Student: The target is a DsbA family protein from Streptomyces, with this sequence: MGRMSDTSPAHPEPVVLDIWCELQCPDCRSALDDVRALRARYGDRLEIRLRHFPLEKHKHSFAAAQAAEEAVDQGQGWPYIEAVLARTEELDRRGEAVLVDTARELGLDAEEFEVALIDGRHILIVDADQAEGKAIGVTGTPTYVIGGERLDGGKSQEGLRERIEEIADRLLAGAGA

The starting minibinder is: RYDGVSPELRAVLKEVFHNPGFNNHPKLAAAVEKEKGRPFNREEMREFGKAFAKAYPDGVLPVVRSFLQ

Folding the sequences together gives this model.
Amino acid sequence: MGRMSDTSPAHPEPVVLDIWCELQCPDCRSALDDVRALRARYGDRLEIRLRHFPLEKHKHSFAAAQAAEEAVDQGQGWPYIEAVLARTEELDRRGEAVLVDTARELGLDAEEFEVALIDGRHILIVDADQAEGKAIGVTGTPTYVIGGERLDGGKSQEGLRERIEEIADRLLAGAGA
Amino acid sequence: RYDGVSPELRAVLKEVFHNPGFNNHPKLAAAVEKEKGRPFNREEMREFGKAFAKAYPDGVLPVVRSFLQ
């Protein structure tokens, strides 16, 4: 009997927040504070998913997306994503070496990362995320989707978390009703 | 050797062998999805990508067959 809390009668299906990002984007780095705050506020009631959207103008963004998926395979997806986003300028200058160094610093299998950046094993996932983003109108990063509503985070981050919270609260109240 | 795959998928397999390159994943995956009648879910994309990368070029047909079951 898992009785839930008195104020939350049902939580079997979390609200999903998709964020289309790429790992050379400074605005995606800035978005991490909001991601952390949303996790703290909603816990398991909000599932936050990073969806890949490599940008042609960012030379290493496709490789970084593949590296992020290798980190998922090795059990440390979000810690890796956050660590690479903290190094966006270094990634721009040094390229794929940063991706491998970051894996090593986190205790991941860096030799497997080197192979994964070459052999194409993650191309399908990265391409599928990008294609889905394009199909729903994503043109830049970060772009948020929650409750079928698309929110462009590339212009201004001010008020954006509050808007996401408003939508999440509305969806959670509807599911609870 | 091509038993159990459609003429359309067989043509894609021949194209993959005649035009080698590491980006053949998406073309072959799309053909397999069509023959299955549904897209891969995310887990299937991950496992297909790893299996193809390990098997390419000579072991691709067994990988394709395992994903058509």

Tutor: Every structure and binding outcome we discuss is computed, not measured.

Student: The first trial changes the binder's Phe22 to Leu in helix 1, and Arg42 to Tyr, Arg46 to Ile and Lys50 to Arg in helix 2. What happens?

Tutor: Phe22 rests on the target's Ile123, while the other three form salt bridges among its Glu69, Asp73 and Asp129. Predicted affinity is far lower, with no reliable pose. Removing two positive charges from this acidic patch may be responsible, but no mutation is isolated.

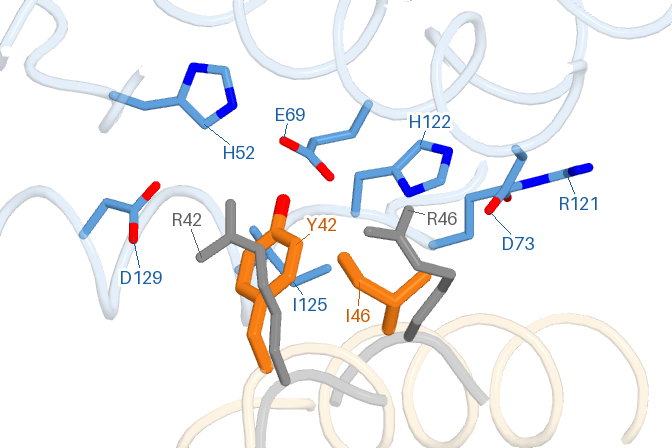
Arg42 to Tyr and Arg46 to Ile, overlaid on the earlier pose near target Glu69, Asp73 and Asp129, with old side chains gray, new ones orange and target residues blue. Each close-up shows one of several predicted models, with close polar atoms joined by dashes; the text goes by what most predictions agree on, which may be fewer bonds.

Student: What about His25 to Ala, in helix 1?

Tutor: His25 lies against the target's Gly120 and hydrogen-bonds to its backbone. The mutation is predicted to be tolerated. Alanine makes no lasting contact, so that bond seems to add little. We keep the starting design.

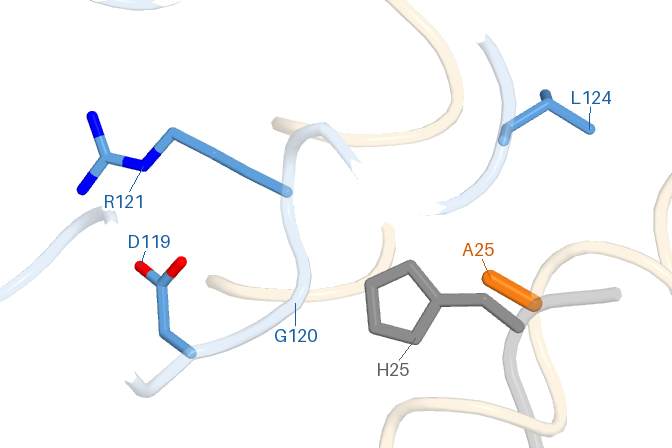
His25 to Ala, near target Gly120 and Leu124.

Student: And Arg42 to Glu?

Tutor: Arg42 pairs with the target's Glu69 and Asp129 and touches Ile125, though it also sits near the positive Arg51. Reversing its charge is predicted to be severely damaging. No dependable pose emerges, probably because the two acids repel glutamate.

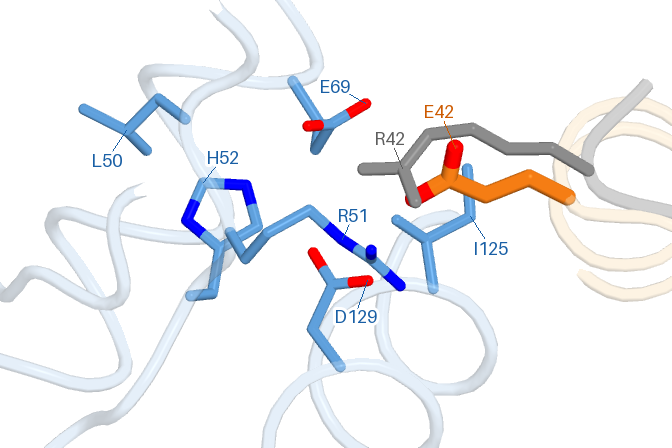
Arg42 to Glu, overlaid on the earlier pose near target Arg51, Glu69 and Asp129.

Student: Next come Asn19 to Thr, Phe22 to Arg and Asn24 to Val in helix 1, with Pro57 to Val in helix 2.

Tutor: Of these, only Phe22 has a steady contact, with the target's Ile123. The set is predicted to be advantageous and becomes the best design so far. Arg22 meets the target's Phe62 and Ile123 and forms a salt bridge with Asp127, while Val57 reaches Asp119. The pose shifts, bringing the binder's Arg1 and Tyr2 onto the target's Val115 and loosening contacts at His25, Pro26 and Ala29. No single mutation can take the credit.

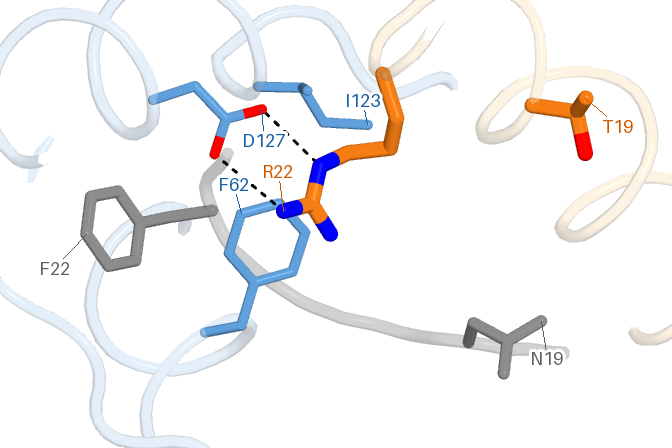
Phe22 to Arg and Asn19 to Thr, with the old binder overlaid on the new pose, near target Phe62, Ile123 and Asp127.

Student: How does Arg42 to Glu fare in this design?

Tutor: Arg42 still bridges the target's Glu69 and Asp129. Predicted affinity is lower, so arginine stays. Glu42 sits near Asp129, and the binder's Arg46 loses its salt bridge to the target's Asp73, suggesting that repulsion unsettles the neighbors too.

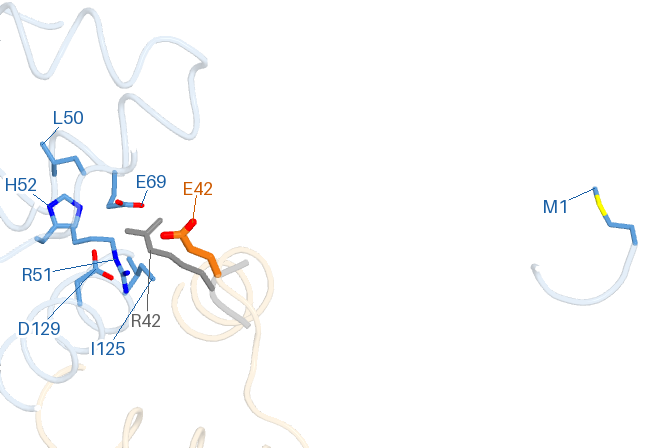
Arg42 to Glu, near target Glu69, Ile125 and Asp129.

Student: What does Gly21 to Ala do in helix 1?

Tutor: Gly21 only grazes the target's Ile123. Predicted affinity is higher, making this the best design so far. The added methyl group settles against Ile123, and alanine also favors a helix more than glycine does. Either could explain the gain.

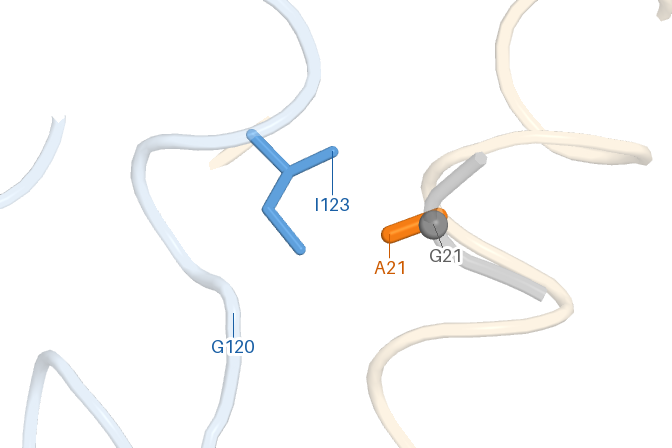
Gly21 to Ala, beside target Gly120 and Ile123.

Student: And His25 to Ala on this background?

Tutor: Here His25 just brushes the target's Leu124. The mutation is predicted to be advantageous, and it joins the best design so far. Ala25 sits against Leu124. The shifted pose probably lets a small nonpolar group fit there, which would explain why the same mutation made no difference earlier.

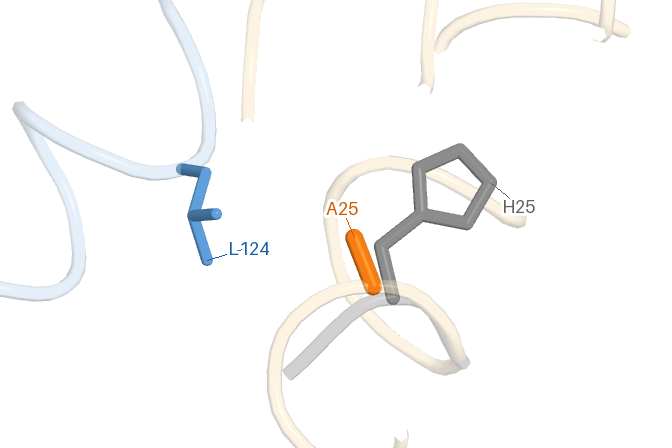
His25 to Ala, beside target Leu124.

Student: What about Arg1 to Ser, in the opening loop?

Tutor: Arg1 touches the target's Val115 and lies near its positive Arg121. Predicted affinity hardly moves, and Arg1 remains. Serine only skims the target's Glu111, so lost packing and relieved repulsion may cancel.

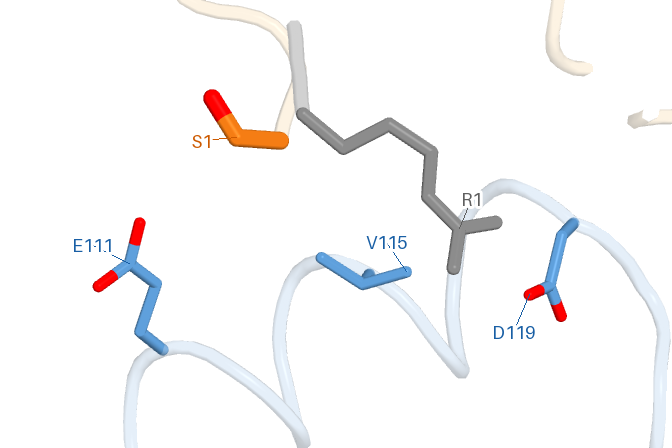
Arg1 to Ser, near target Glu111, Val115 and Asp119.

Student: Ala30 to Asp, in helix 1?

Tutor: Ala30 has no regular contact with the target. The change is predicted to be tolerated but is not kept. Aspartate makes no contact either, which likely explains the indifference.

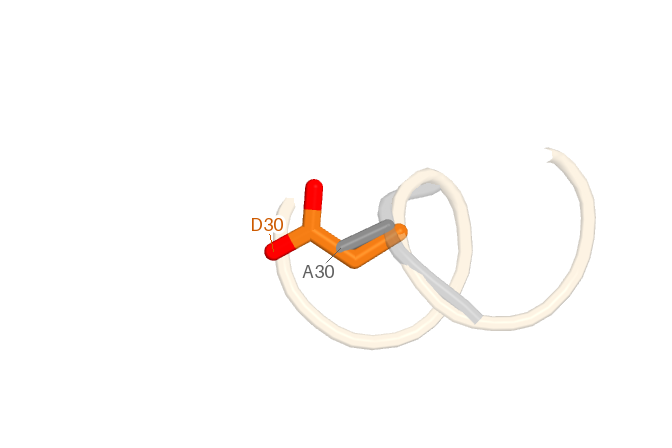
Ala30 to Asp, with no target residue close enough to draw.

Student: How about Ala21 to Lys?

Tutor: Ala21 rests on the target's Ile123. Lysine is predicted to be very damaging. It keeps that contact and even hydrogen-bonds to the backbone of the target's Asp119, so the contacts don't explain the loss. A long, charged side chain may be costly in a spot that suits a methyl group.

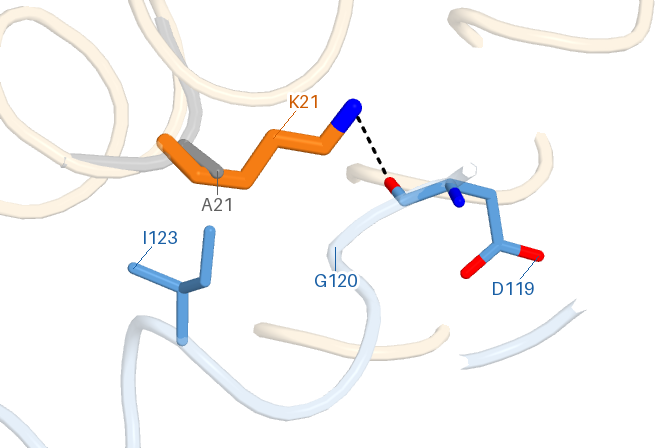
Ala21 to Lys, near target Asp119 and Ile123.

Student: And Arg22 to Leu?

Tutor: Arg22 lies against the target's Phe62 and Ile123 and pairs with Asp127. Predicted affinity is about the same, so we retain arginine. Leucine keeps both nonpolar contacts, suggesting that the salt bridge is dispensable.

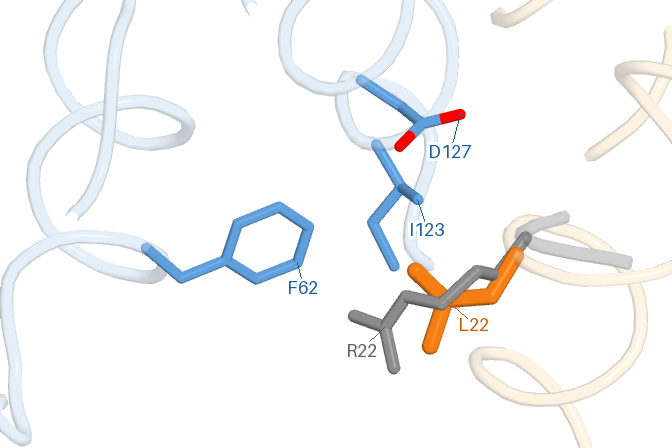
Arg22 to Leu, near target Phe62, Ile123 and Asp127.

Student: Now take Lys14 to Arg in helix 1, with Arg46 to Glu, Phe48 to Tyr and Val57 to Ala in helix 2.

Tutor: Lys14 engages the target's Glu96 and Ile118, and Arg46 its Glu69, Asp73 and Ile125. Phe48 grazes the target's Leu124, and Val57 touches Asp119. Together the mutations are predicted to be damaging. Arg14 keeps its contacts and Tyr48 meets Leu124, but Ala57 loses touch. Glu46 finds the target's Arg3 yet faces Glu69. That repulsion is a plausible cause, though not isolated.

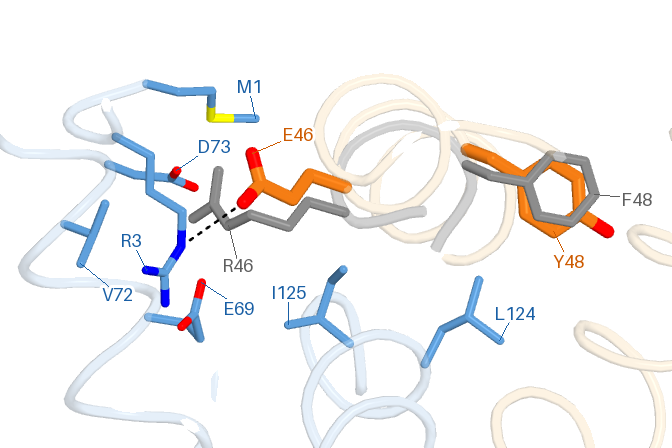
Arg46 to Glu and Phe48 to Tyr, near target Arg3, Glu69, Asp73 and Leu124.

Student: What does Ala53 to Thr do in helix 2?

Tutor: Ala53 touches the target's Arg121. Threonine is predicted to be tolerated, without being adopted. It adds a contact with the target's Asp119 as the binder's Val57 loses one, apparently an even trade.

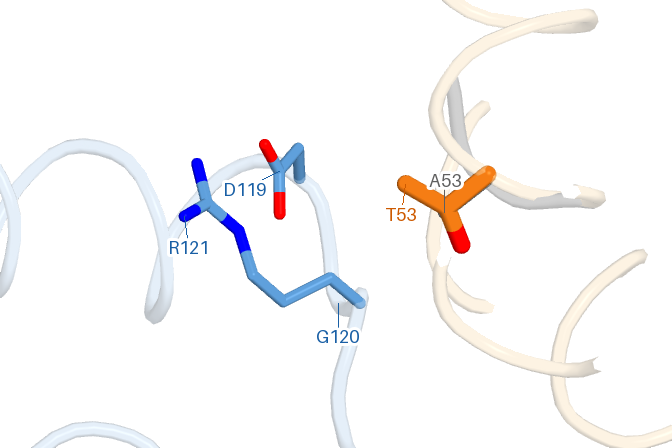
Ala53 to Thr, near target Asp119 and Arg121.

Student: Consider Tyr2 to His in the loop, with Lys14 to His, Phe17 to Leu and Arg22 to His in helix 1.

Tutor: Tyr2 covers the target's Val115 and Ile118, and Phe17 its Ile118 and Asp119. Lys14 and Arg22 pair with the target's Glu96 and Asp127. This combination has lower predicted affinity. Leu17 keeps its contacts, but His2 lets go, and both salt bridges give way to hydrogen bonds, His14 to the target's Leu117 backbone and His22 to Asp127. Since leucine was tolerated at 22, the losses at 2 and 14 are likelier suspects.

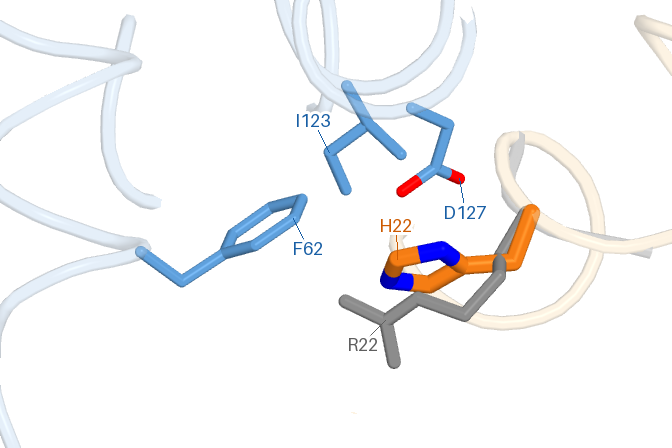
Arg22 to His, near target Phe62, Ile123 and Asp127.

Student: Ala25 to Val?

Tutor: Ala25 sits on the target's Leu124. Predicted affinity is essentially unchanged, and alanine stays. Valine makes the same contact, so the extra bulk seems to fit without helping.

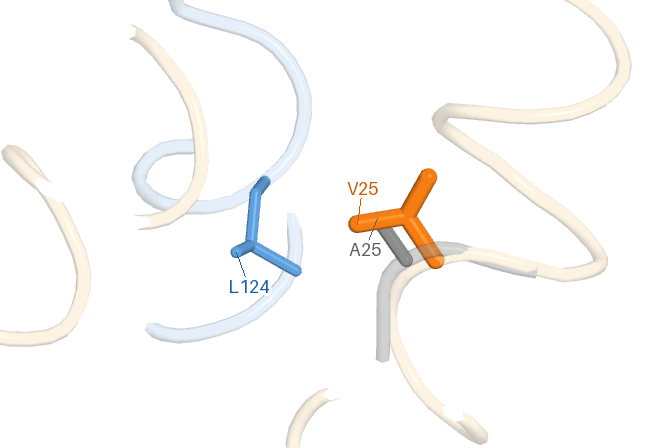
Ala25 to Val, beside target Leu124.

Student: And Lys50 to Arg alone?

Tutor: Lys50 forms a salt bridge with the target's Asp73 and touches Arg121 and His122. The swap is predicted to be tolerated, though not carried forward. Arginine preserves the bridge, and its backbone hydrogen-bonds to that of Arg121. Either positive side chain appears to serve.

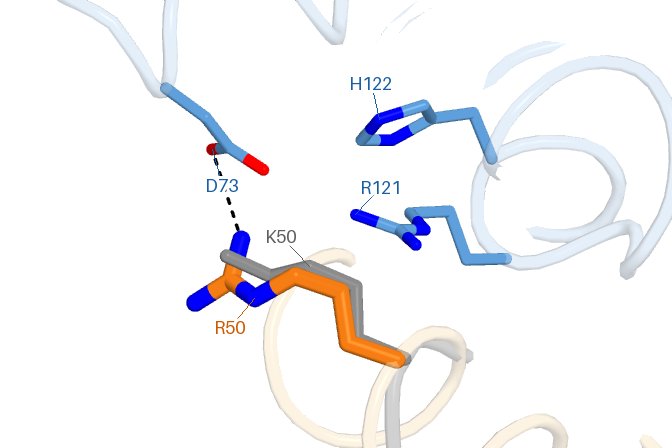
Lys50 to Arg, near target Asp73, Arg121 and His122.

Student: What about Val5 to Leu in the loop, with Met45 to Ile, Val57 to Thr and Val63 to Ile in helix 2?

Tutor: Met45 lies across the target's Leu124 and Ile125, Val57 touches its Asp119, and the other two make no steady contact. Predicted affinity stays level, so none is kept. Ile45 also reaches the target's Ala128 and Thr57 holds Asp119, while the binder's Ala25 slips off Leu124. These mild substitutions seem to preserve most of the packing.

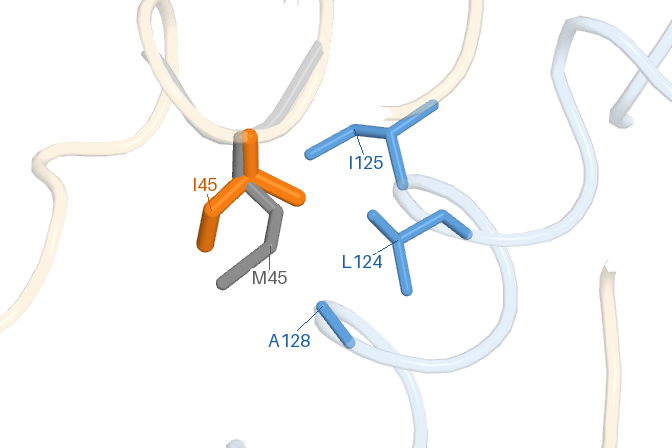
Met45 to Ile, near target Leu124, Ile125 and Ala128.

Student: And Tyr2 to Pro, Arg22 to Tyr and Ala25 to Lys, with Gly49 to Ala in helix 2?

Tutor: Tyr2 contacts the target's Val115 and Ile118, Arg22 its Phe62, Ile123 and Asp127, and Ala25 its Leu124. Gly49 skims the target's Arg121 and Leu124. The set is predicted to be highly damaging, leaving no trustworthy pose. Lost aromatic packing or crowding around Leu124 could contribute, but the causes can't be separated.

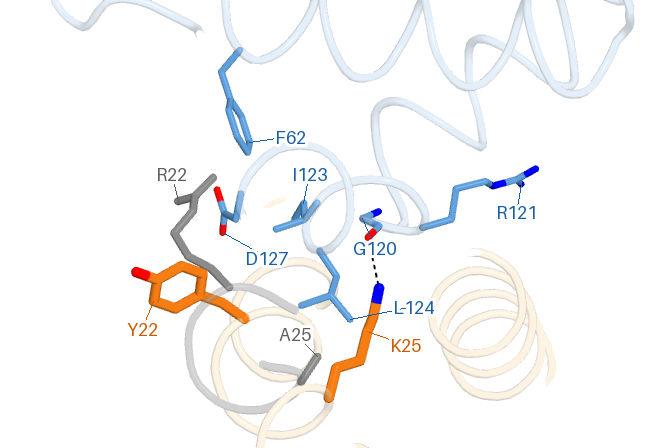
Arg22 to Tyr and Ala25 to Lys, overlaid on the earlier pose near target Phe62, Ile123, Leu124 and Asp127.

Student: Which design is best overall?

Tutor: The one from the seventh trial, carrying Asn19 to Thr, Gly21 to Ala, Phe22 to Arg, Asn24 to Val, His25 to Ala and Pro57 to Val. Its predicted affinity is far higher than the starting design's, and its interface is modelled with confidence. Its sequence is: RYDGVSPELRAVLKEVFHTPARNVAPKLAAAVEKEKGRPFNREEMREFGKAFAKAYVDGVLPVVRSFLQ

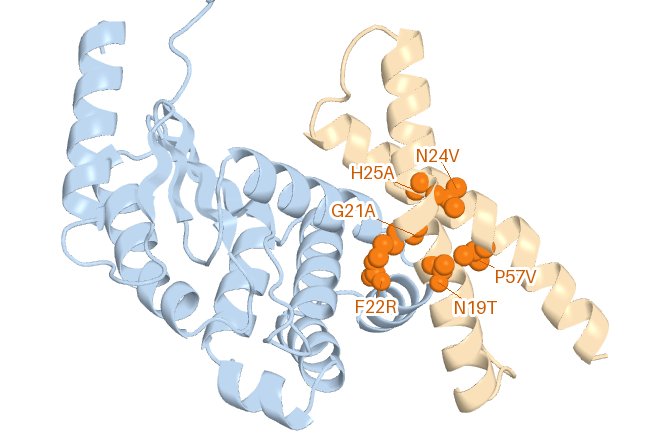
The final complex, with the target pale blue, the binder pale orange and side chains that differ from the start as orange spheres.

Student: So what does this target want from a binder?

Tutor: The predictions favor positive side chains on helix 2 facing the target's Glu69, Asp73 and Asp129: arginine at 42, probably at 46 too, and lysine or arginine at 50. Against the target's Ile123 and Leu124, they favor small nonpolar residues, alanine at 21 and alanine or valine at 25. Position 22 takes arginine or leucine over the target's Phe62, and 45 takes methionine or isoleucine over its Ile125. The binder's Tyr2, Lys14, Phe17 and His18 surround the target's Ile118 and look worth keeping, though none was changed alone. The models argue against glutamate at 42, lysine at 21 and, less certainly, glutamate at 46.